Biochemist: The target is an antibiotic biosynthesis monooxygenase family protein from Alphaproteobacteria: MQHALVDNLVMLAELTVKPDKIEEFLAYTVENLNLSRSYPGNIKFDILINETQPDKVIFYEVWESPKAQQEYMAWRIRAGDLTKLLSLLSGEPKFTPLRSIAT

The starting design is a 77-residue minibinder: QRPLTLQERIRYDVSIQELIVFVAVYLGDGKDPKSESYKSLKDHSKKAGKQFPDEYKEEAKDILREFGVDEFLKYFN

The two are predicted to dock like this:
Amino acid sequence: MQHALVDNLVMLAELTVKPDKIEEFLAYTVENLNLSRSYPGNIKFDILINETQPDKVIFYEVWESPKAQQEYMAWRIRAGDLTKLLSLLSGEPKFTPLRSIAT
Amino acid sequence: QRPLTLQERIRYDVSIQELIVFVAVYLGDGKDPKSESYKSLKDHSKKAGKQFPDEYKEEAKDILREFGVDEFLKYFN
């Protein structure tokens, strides 16, 4: 069982997708999921859908460090992928950092 | 430097994530200084430049330099 609670970054990103772009957003995100999960320092990257608010999507991310996640995000910007993904949103993402108590 | 408190760590991690997003949106807008993304990045940079320790300022500046949005460095002094 996990015992190193302060070593990992756990982050929720709450994303609101433009209503007419939901299918495109989900397809794009799933298409790129292997890139996220294979990037050095990624422990988990899950894409979750709010079942009662279908324009609300959550990324649940676990990274070995905040630096690993920052380097991943920078890499996605250089590739143009993050800019594309953000263009499909109707508002700014909400980031909620978390600490794992148990897994 | 001294260890960050939990609240400082939370604010720092969120602020870096927000900066990265604002940079990405601004780049997507073609670096248009009349855009809402320019205003968001400027406002965030001003707030972050006042609030966080020197190590945040250098990390934020490195992000700005990497993506060629050097016009925002002045808000971090």

What does the site look like?

Structural biologist: It combines target helices, bearing Q70, M73, I77, R78 and L86, with strand residues F95 and P97 and loop residues such as E92. The binder lays helix 1 across it, with helix 3 alongside. All structures and outcomes here are computed rather than measured, with effects drawn from comparing predicted interfaces. Each trial modifies the template, meaning the best design so far.

Biochemist: F67, in binder helix 3, rests against target A74, I77 and R78. Is the F67E variant tighter or looser than the template?

Structural biologist: Far looser, by prediction. No reliable pose emerges, but a carboxylate probably suits this largely nonpolar patch poorly, even with an arginine nearby.

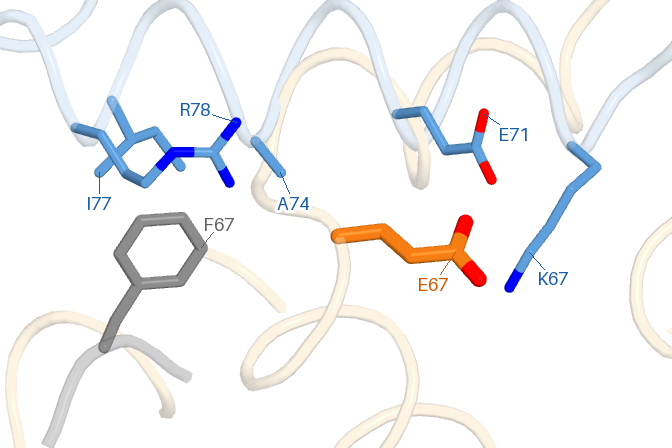
F67E laid onto the earlier pose, with the old side chain gray, the new one orange, and target K67, E71, A74, I77 and R78 blue. These views use one predicted model apiece and draw its polar contacts as dashes; the text counts only contacts that most of the models share.

Biochemist: A24, in binder helix 1, touches target I77 and L82 and makes a backbone hydrogen bond to T83. Binder E59, in helix 3, grazes target K67 and Q70. Does A24T/E59A strengthen the hold?

Structural biologist: No, predicted binding weakens, and the pose is uncertain. Threonine may crowd a snug spot, though either substitution could be responsible.

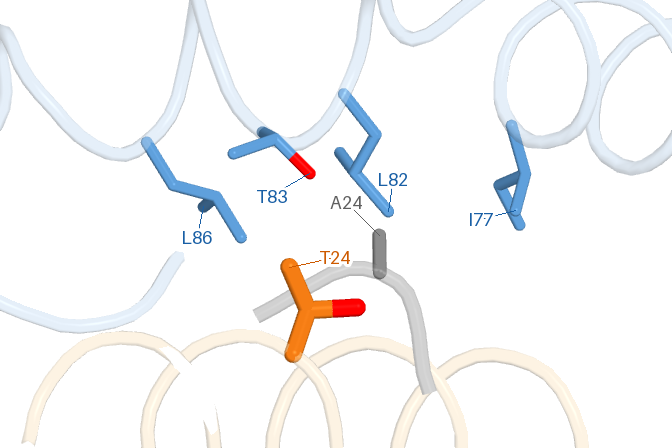
A24T with target I77, L82, T83 and L86.

Biochemist: L6V/F67Y changes a helix 1 leucine with no lasting target contact, plus the ring lying on target A74, I77 and R78. If I ordered it, should I expect better or worse binding?

Structural biologist: Expect much worse, with no dependable pose. Tyrosine's hydroxyl may be costly to bury, but its effect isn't separated from the valine's.

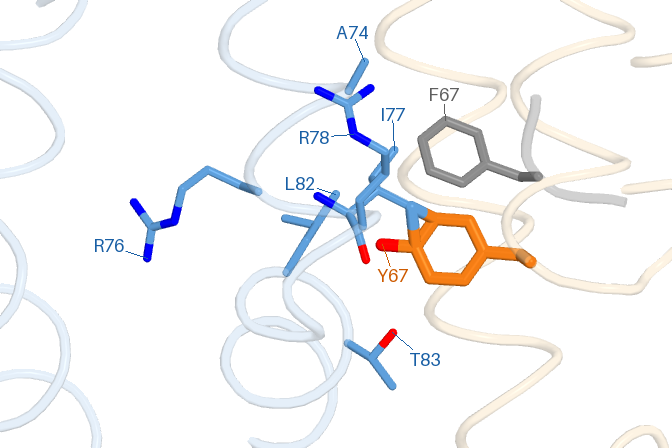
F67Y with target A74, I77, R78 and their neighbours.

Biochemist: S40, in binder helix 2, only brushes target E92. Suppose S40G were present. Would the binder be poorer?

Structural biologist: No, it is predicted to be about as good. Glycine makes no persistent contact, and the serine probably contributes little. The template stays.

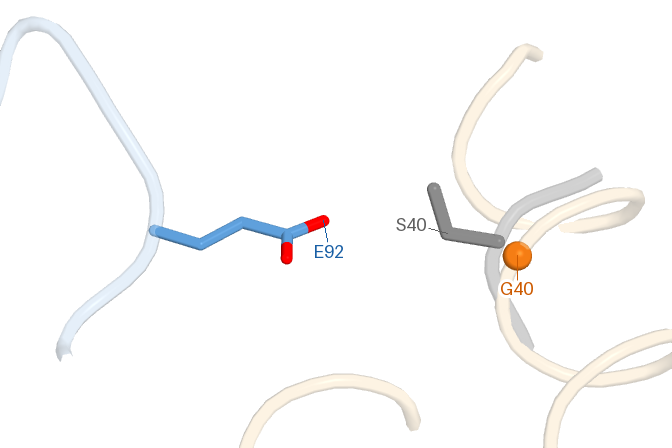
S40G with target E92.

Biochemist: V14, in binder helix 1, sits against target P97. Would V14A hold on more firmly?

Structural biologist: No, less firmly in the prediction. The pose is unresolved, but alanine is plausibly too short to cover the proline ring.

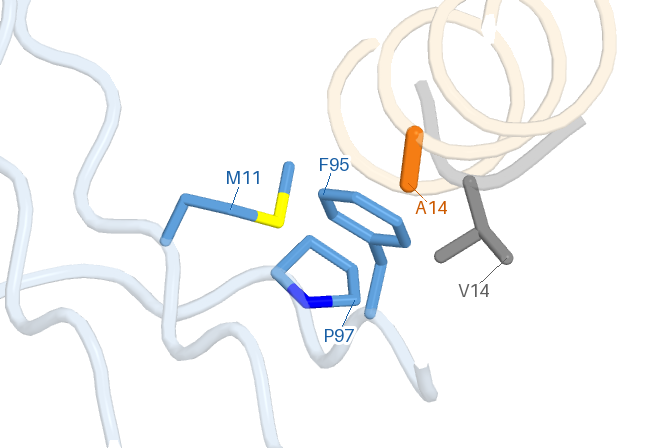
V14A with target M11, F95 and P97.

Biochemist: E66, in binder helix 3, forms a salt bridge with target R78. Is E66W tighter or looser?

Structural biologist: Much looser, as computed, and it cannot be placed reliably. Losing the charge pair is a likely cause, and tryptophan's bulk may add to it.

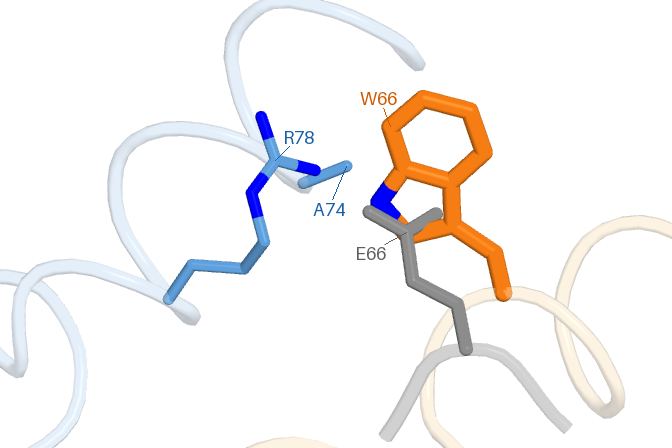
E66W with target A74 and R78.

Biochemist: Binder L6 has no regular partner on the target. Does L6R strengthen binding?

Structural biologist: Yes, predicted binding strengthens greatly, and L6R enters the template. The contacts don't explain it: the arginine lies near target R99, another positive charge, and binder A24 loses its backbone hydrogen bond to target T83.

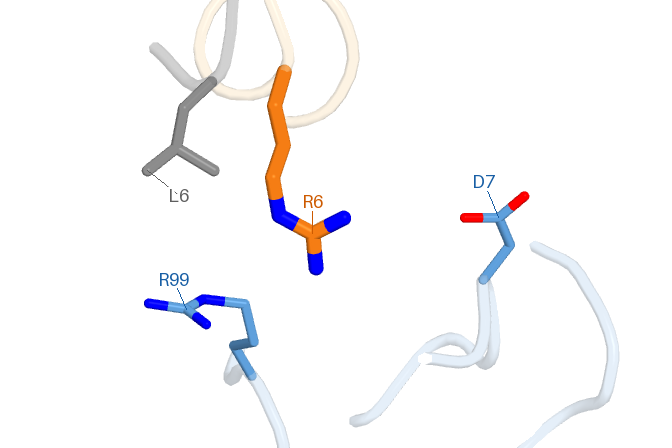
L6R with target D7 and R99.

Biochemist: I'm considering F67V, which shrinks the binder side chain covering target A74, I77 and R78. Does it bind better or worse than the new template?

Structural biologist: Worse; modelled binding drops. Valine keeps A74 and I77 but misses R78, suggesting that the ring's reach matters. Binder A24 regains its hydrogen bond, which doesn't make up the difference.

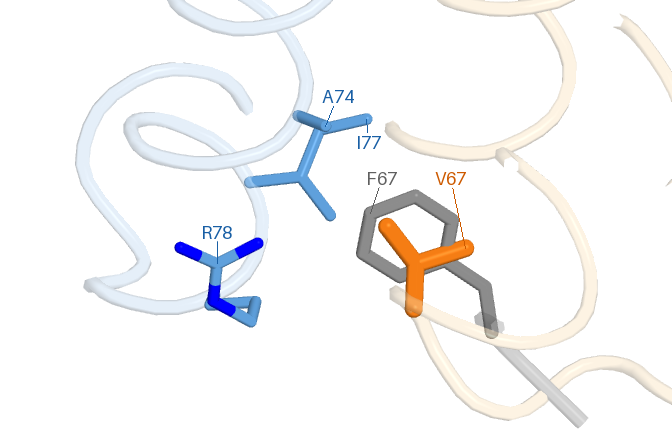
F67V with target A74, I77 and R78.

Biochemist: F22, in binder helix 1, leans on target E92. Would F22K make a poorer binder?

Structural biologist: No, a better one by prediction, so F22K joins L6R in the template. Lysine forms a salt bridge with E92, probably a better match for an acid than a phenyl ring. Binder V21 also shifts its contact from target P93 to E92.

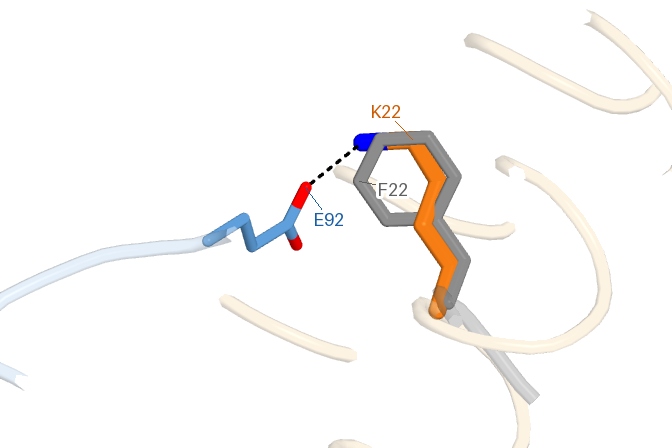
F22K with target E92.

Biochemist: With F67Q replacing the binder's ring against target A74, I77 and R78, would the grip be firmer?

Structural biologist: No, the computed grip is less firm. Glutamine retains only I77. As with glutamate and valine, it seems a poor substitute for a broad nonpolar face.

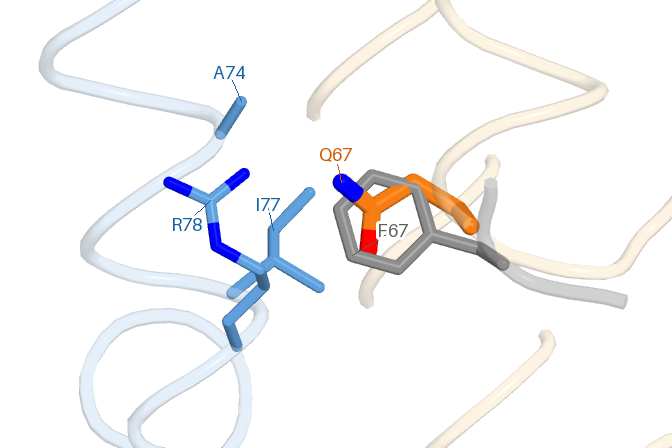
F67Q with target A74, I77 and R78.

Biochemist: In the current template, binder R6 forms a salt bridge with target D7 while staying near R99. Binder I16, also in helix 1, touches target Q70. Is R6K/I16T tighter or looser?

Structural biologist: Neither; predicted affinity roughly matches the template, which stays. Lysine keeps the bridge and threonine still meets Q70, though binder V21 loses target E92. Both replacements appear to do much the same jobs.

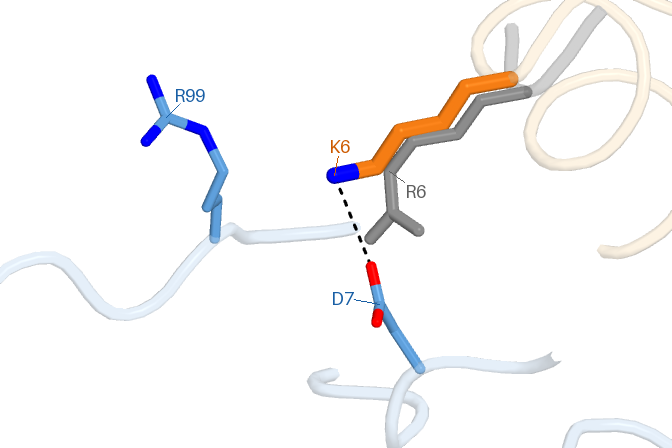
R6K with target D7 and R99.

Biochemist: L27, in binder helix 1, just skims target I77. Does L27K strengthen the hold?

Structural biologist: No, modelled binding gets weaker. Lysine finds no stable partner, although binder I20 gains contact with target I77. The cause is unclear; a charge may be unwelcome beside this nonpolar patch.

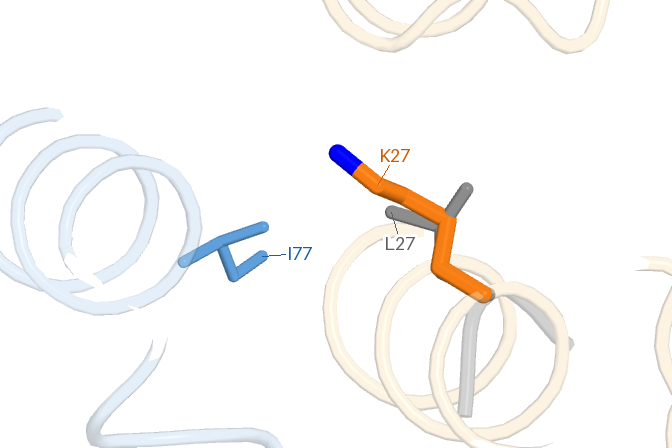
L27K with target I77.

Biochemist: What about ordering R6K alone, changing the binder arginine that pairs with target D7 near R99? Better or worse?

Structural biologist: Neither, it is predicted to be about the same, and arginine stays. Here lysine only grazes R99 and lacks the D7 bridge, so that particular pairing seems dispensable.

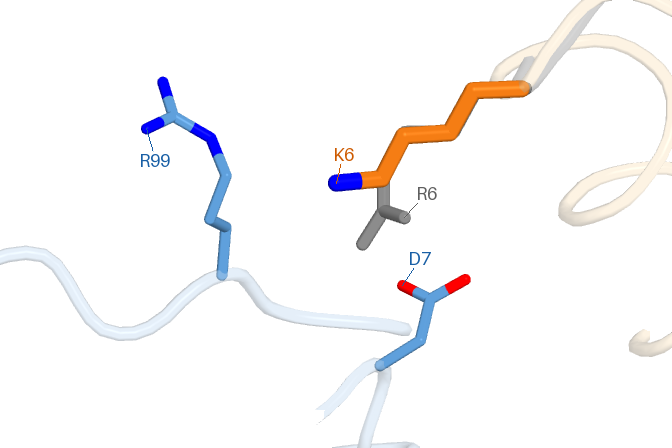
R6K with target D7 and R99.

Biochemist: Suppose R6F/I16V were present, altering the binder's contacts with target D7 and Q70 respectively. Would it be poorer?

Structural biologist: Yes, poorer in the prediction. Phenylalanine makes no lasting contact, valine still touches Q70, and binder V21 loses target E92. A preference for positive over nonpolar residues at binder position 6 would fit leucine, arginine and lysine too, but I16V may share the blame.

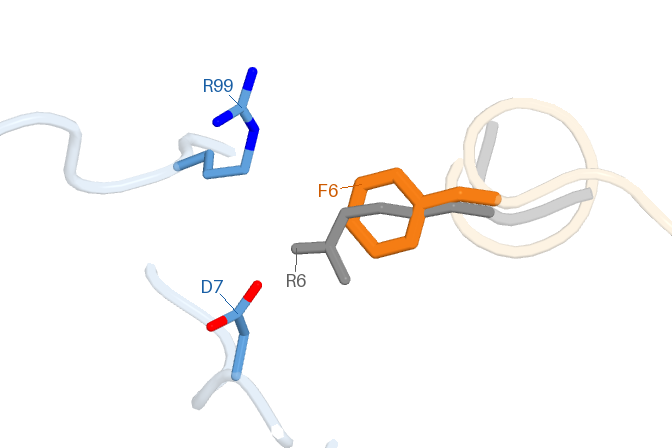
R6F with target D7 and R99.

Biochemist: I20, in binder helix 1, contacts target Q70 and M73, while binder E59 lightly touches target K67 and Q70. Would I20F/E59I hold more firmly?

Structural biologist: Yes, far more firmly as modelled, and both enter the template. Phenylalanine spans target Q70, M73, A74 and I77, while isoleucine merely brushes Q70. Binder V14, E18 and V21 gain target M11, F95 and P93 respectively, though binder Q17 loses its hydrogen bond to target Q69. Fuller packing by the ring is plausible, but this trial cannot divide the credit.

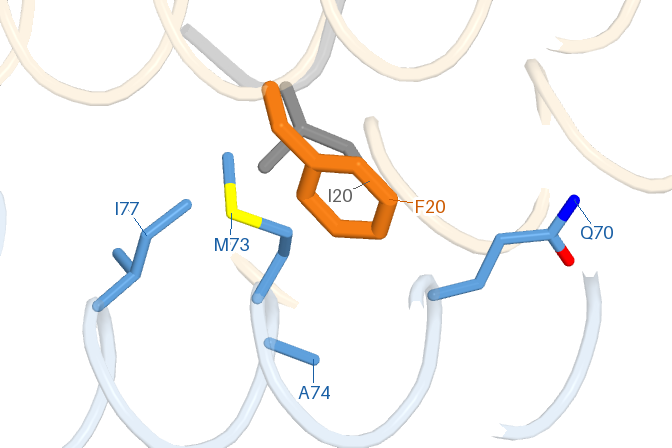
I20F with target Q70, M73, A74 and I77.

Biochemist: Binder A24 nestles against target I77 and L82, hydrogen-bonded to T83, and binder F67 covers target A74, I77 and R78. Is A24I/F67P tighter or looser?

Structural biologist: Far looser, by prediction. Isoleucine touches target I77, L82, T83 and L86, but proline makes no sustained contact. Binder E66 loses its bridge to target R78, and binder V21 loses target L86. Proline may distort helix 3 and isoleucine may crowd its neighbours; their effects aren't separated.

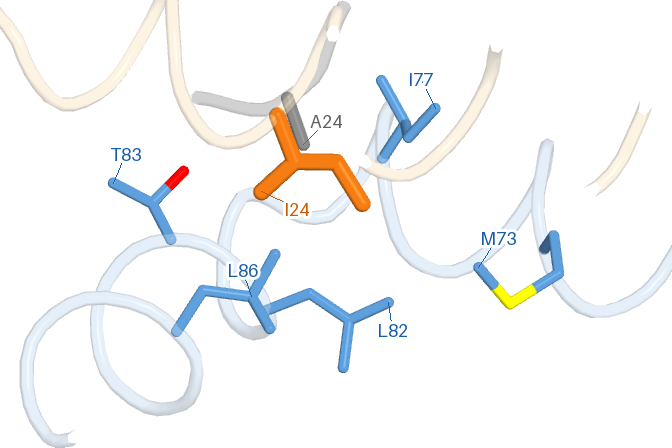
A24I with target M73, I77, L82, T83 and L86.

Biochemist: Binder F20 lies across target Q70, M73, A74 and I77. Does F20N strengthen binding?

Structural biologist: No, computed binding weakens. Asparagine hydrogen-bonds to Q70 and keeps M73 and I77, but misses A74. Binder I16 and A24 also lose their contacts with target Q70 and I77 respectively. Since binder I59 is unchanged, this suggests the ring itself is valuable.

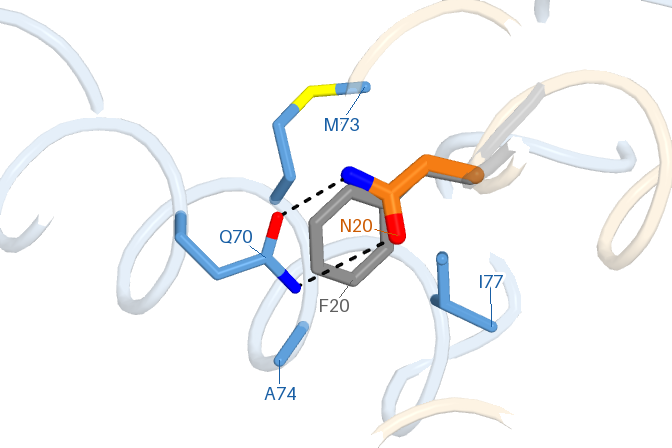
F20N with target Q70, M73, A74 and I77.

Biochemist: D13, in binder helix 1, rests on target P66. If I ordered D13N, would it bind better or worse?

Structural biologist: Neither, it is expected to be about the same, so aspartate stays. Asparagine keeps P66 and adds hydrogen bonds to target Q69 and Q70, which perhaps only replace bonds to water.

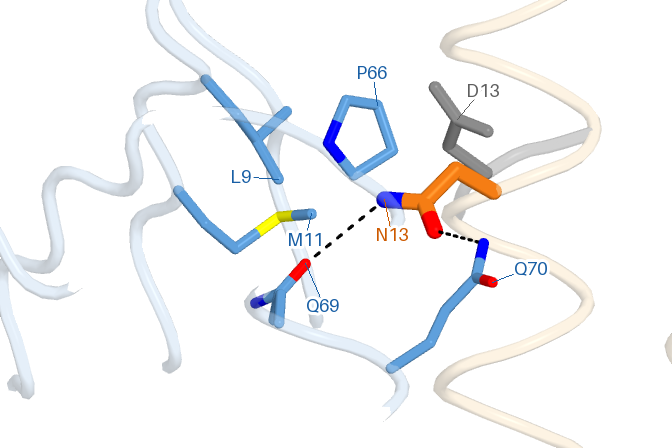
D13N with target L9, M11, P66, Q69 and Q70.

Biochemist: Which design comes out best overall?

Structural biologist: The one carrying L6R/I20F/F22K/E59I, which has a confidently modelled interface and is predicted to bind far better than the start: QRPLTRQERIRYDVSIQELFVKVAVYLGDGKDPKSESYKSLKDHSKKAGKQFPDEYKEIAKDILREFGVDEFLKYFN

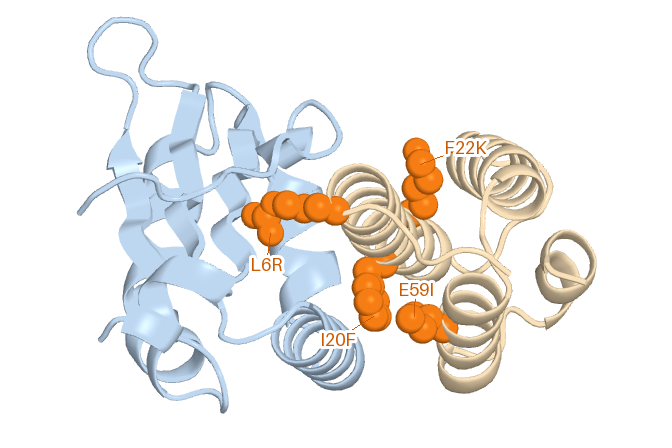
The whole final complex, with the target pale blue, the binder pale orange, and side chains that differ from the start as orange spheres.

Biochemist: So what does this target want from a binder?

Structural biologist: The predictions favor broad nonpolar coverage of the target helix around A74 and I77, supplied by phenylalanines at binder positions 20 and 67. Along binder helix 1, I10 and V14 cover target P97, while V21 and V25 meet target L86; of these, only V14 is varied, and it fares better than alanine. They also favor complementary charges, with binder K22 facing target E92 and binder E66 facing target R78. Binder position 6 does best with arginine or lysine, although no single contact explains why.

On the binder, they argue against smaller or polar replacements for either ring, tryptophan at 66 and lysine at 27. Alanine looks safest at 24, though larger residues appear there only alongside other substitutions, and the contribution of I59 is likewise unresolved. Extra hydrogen bonds alone bring no predicted gain at 13, and at 20 a hydrogen bond is a poor trade for aromatic packing.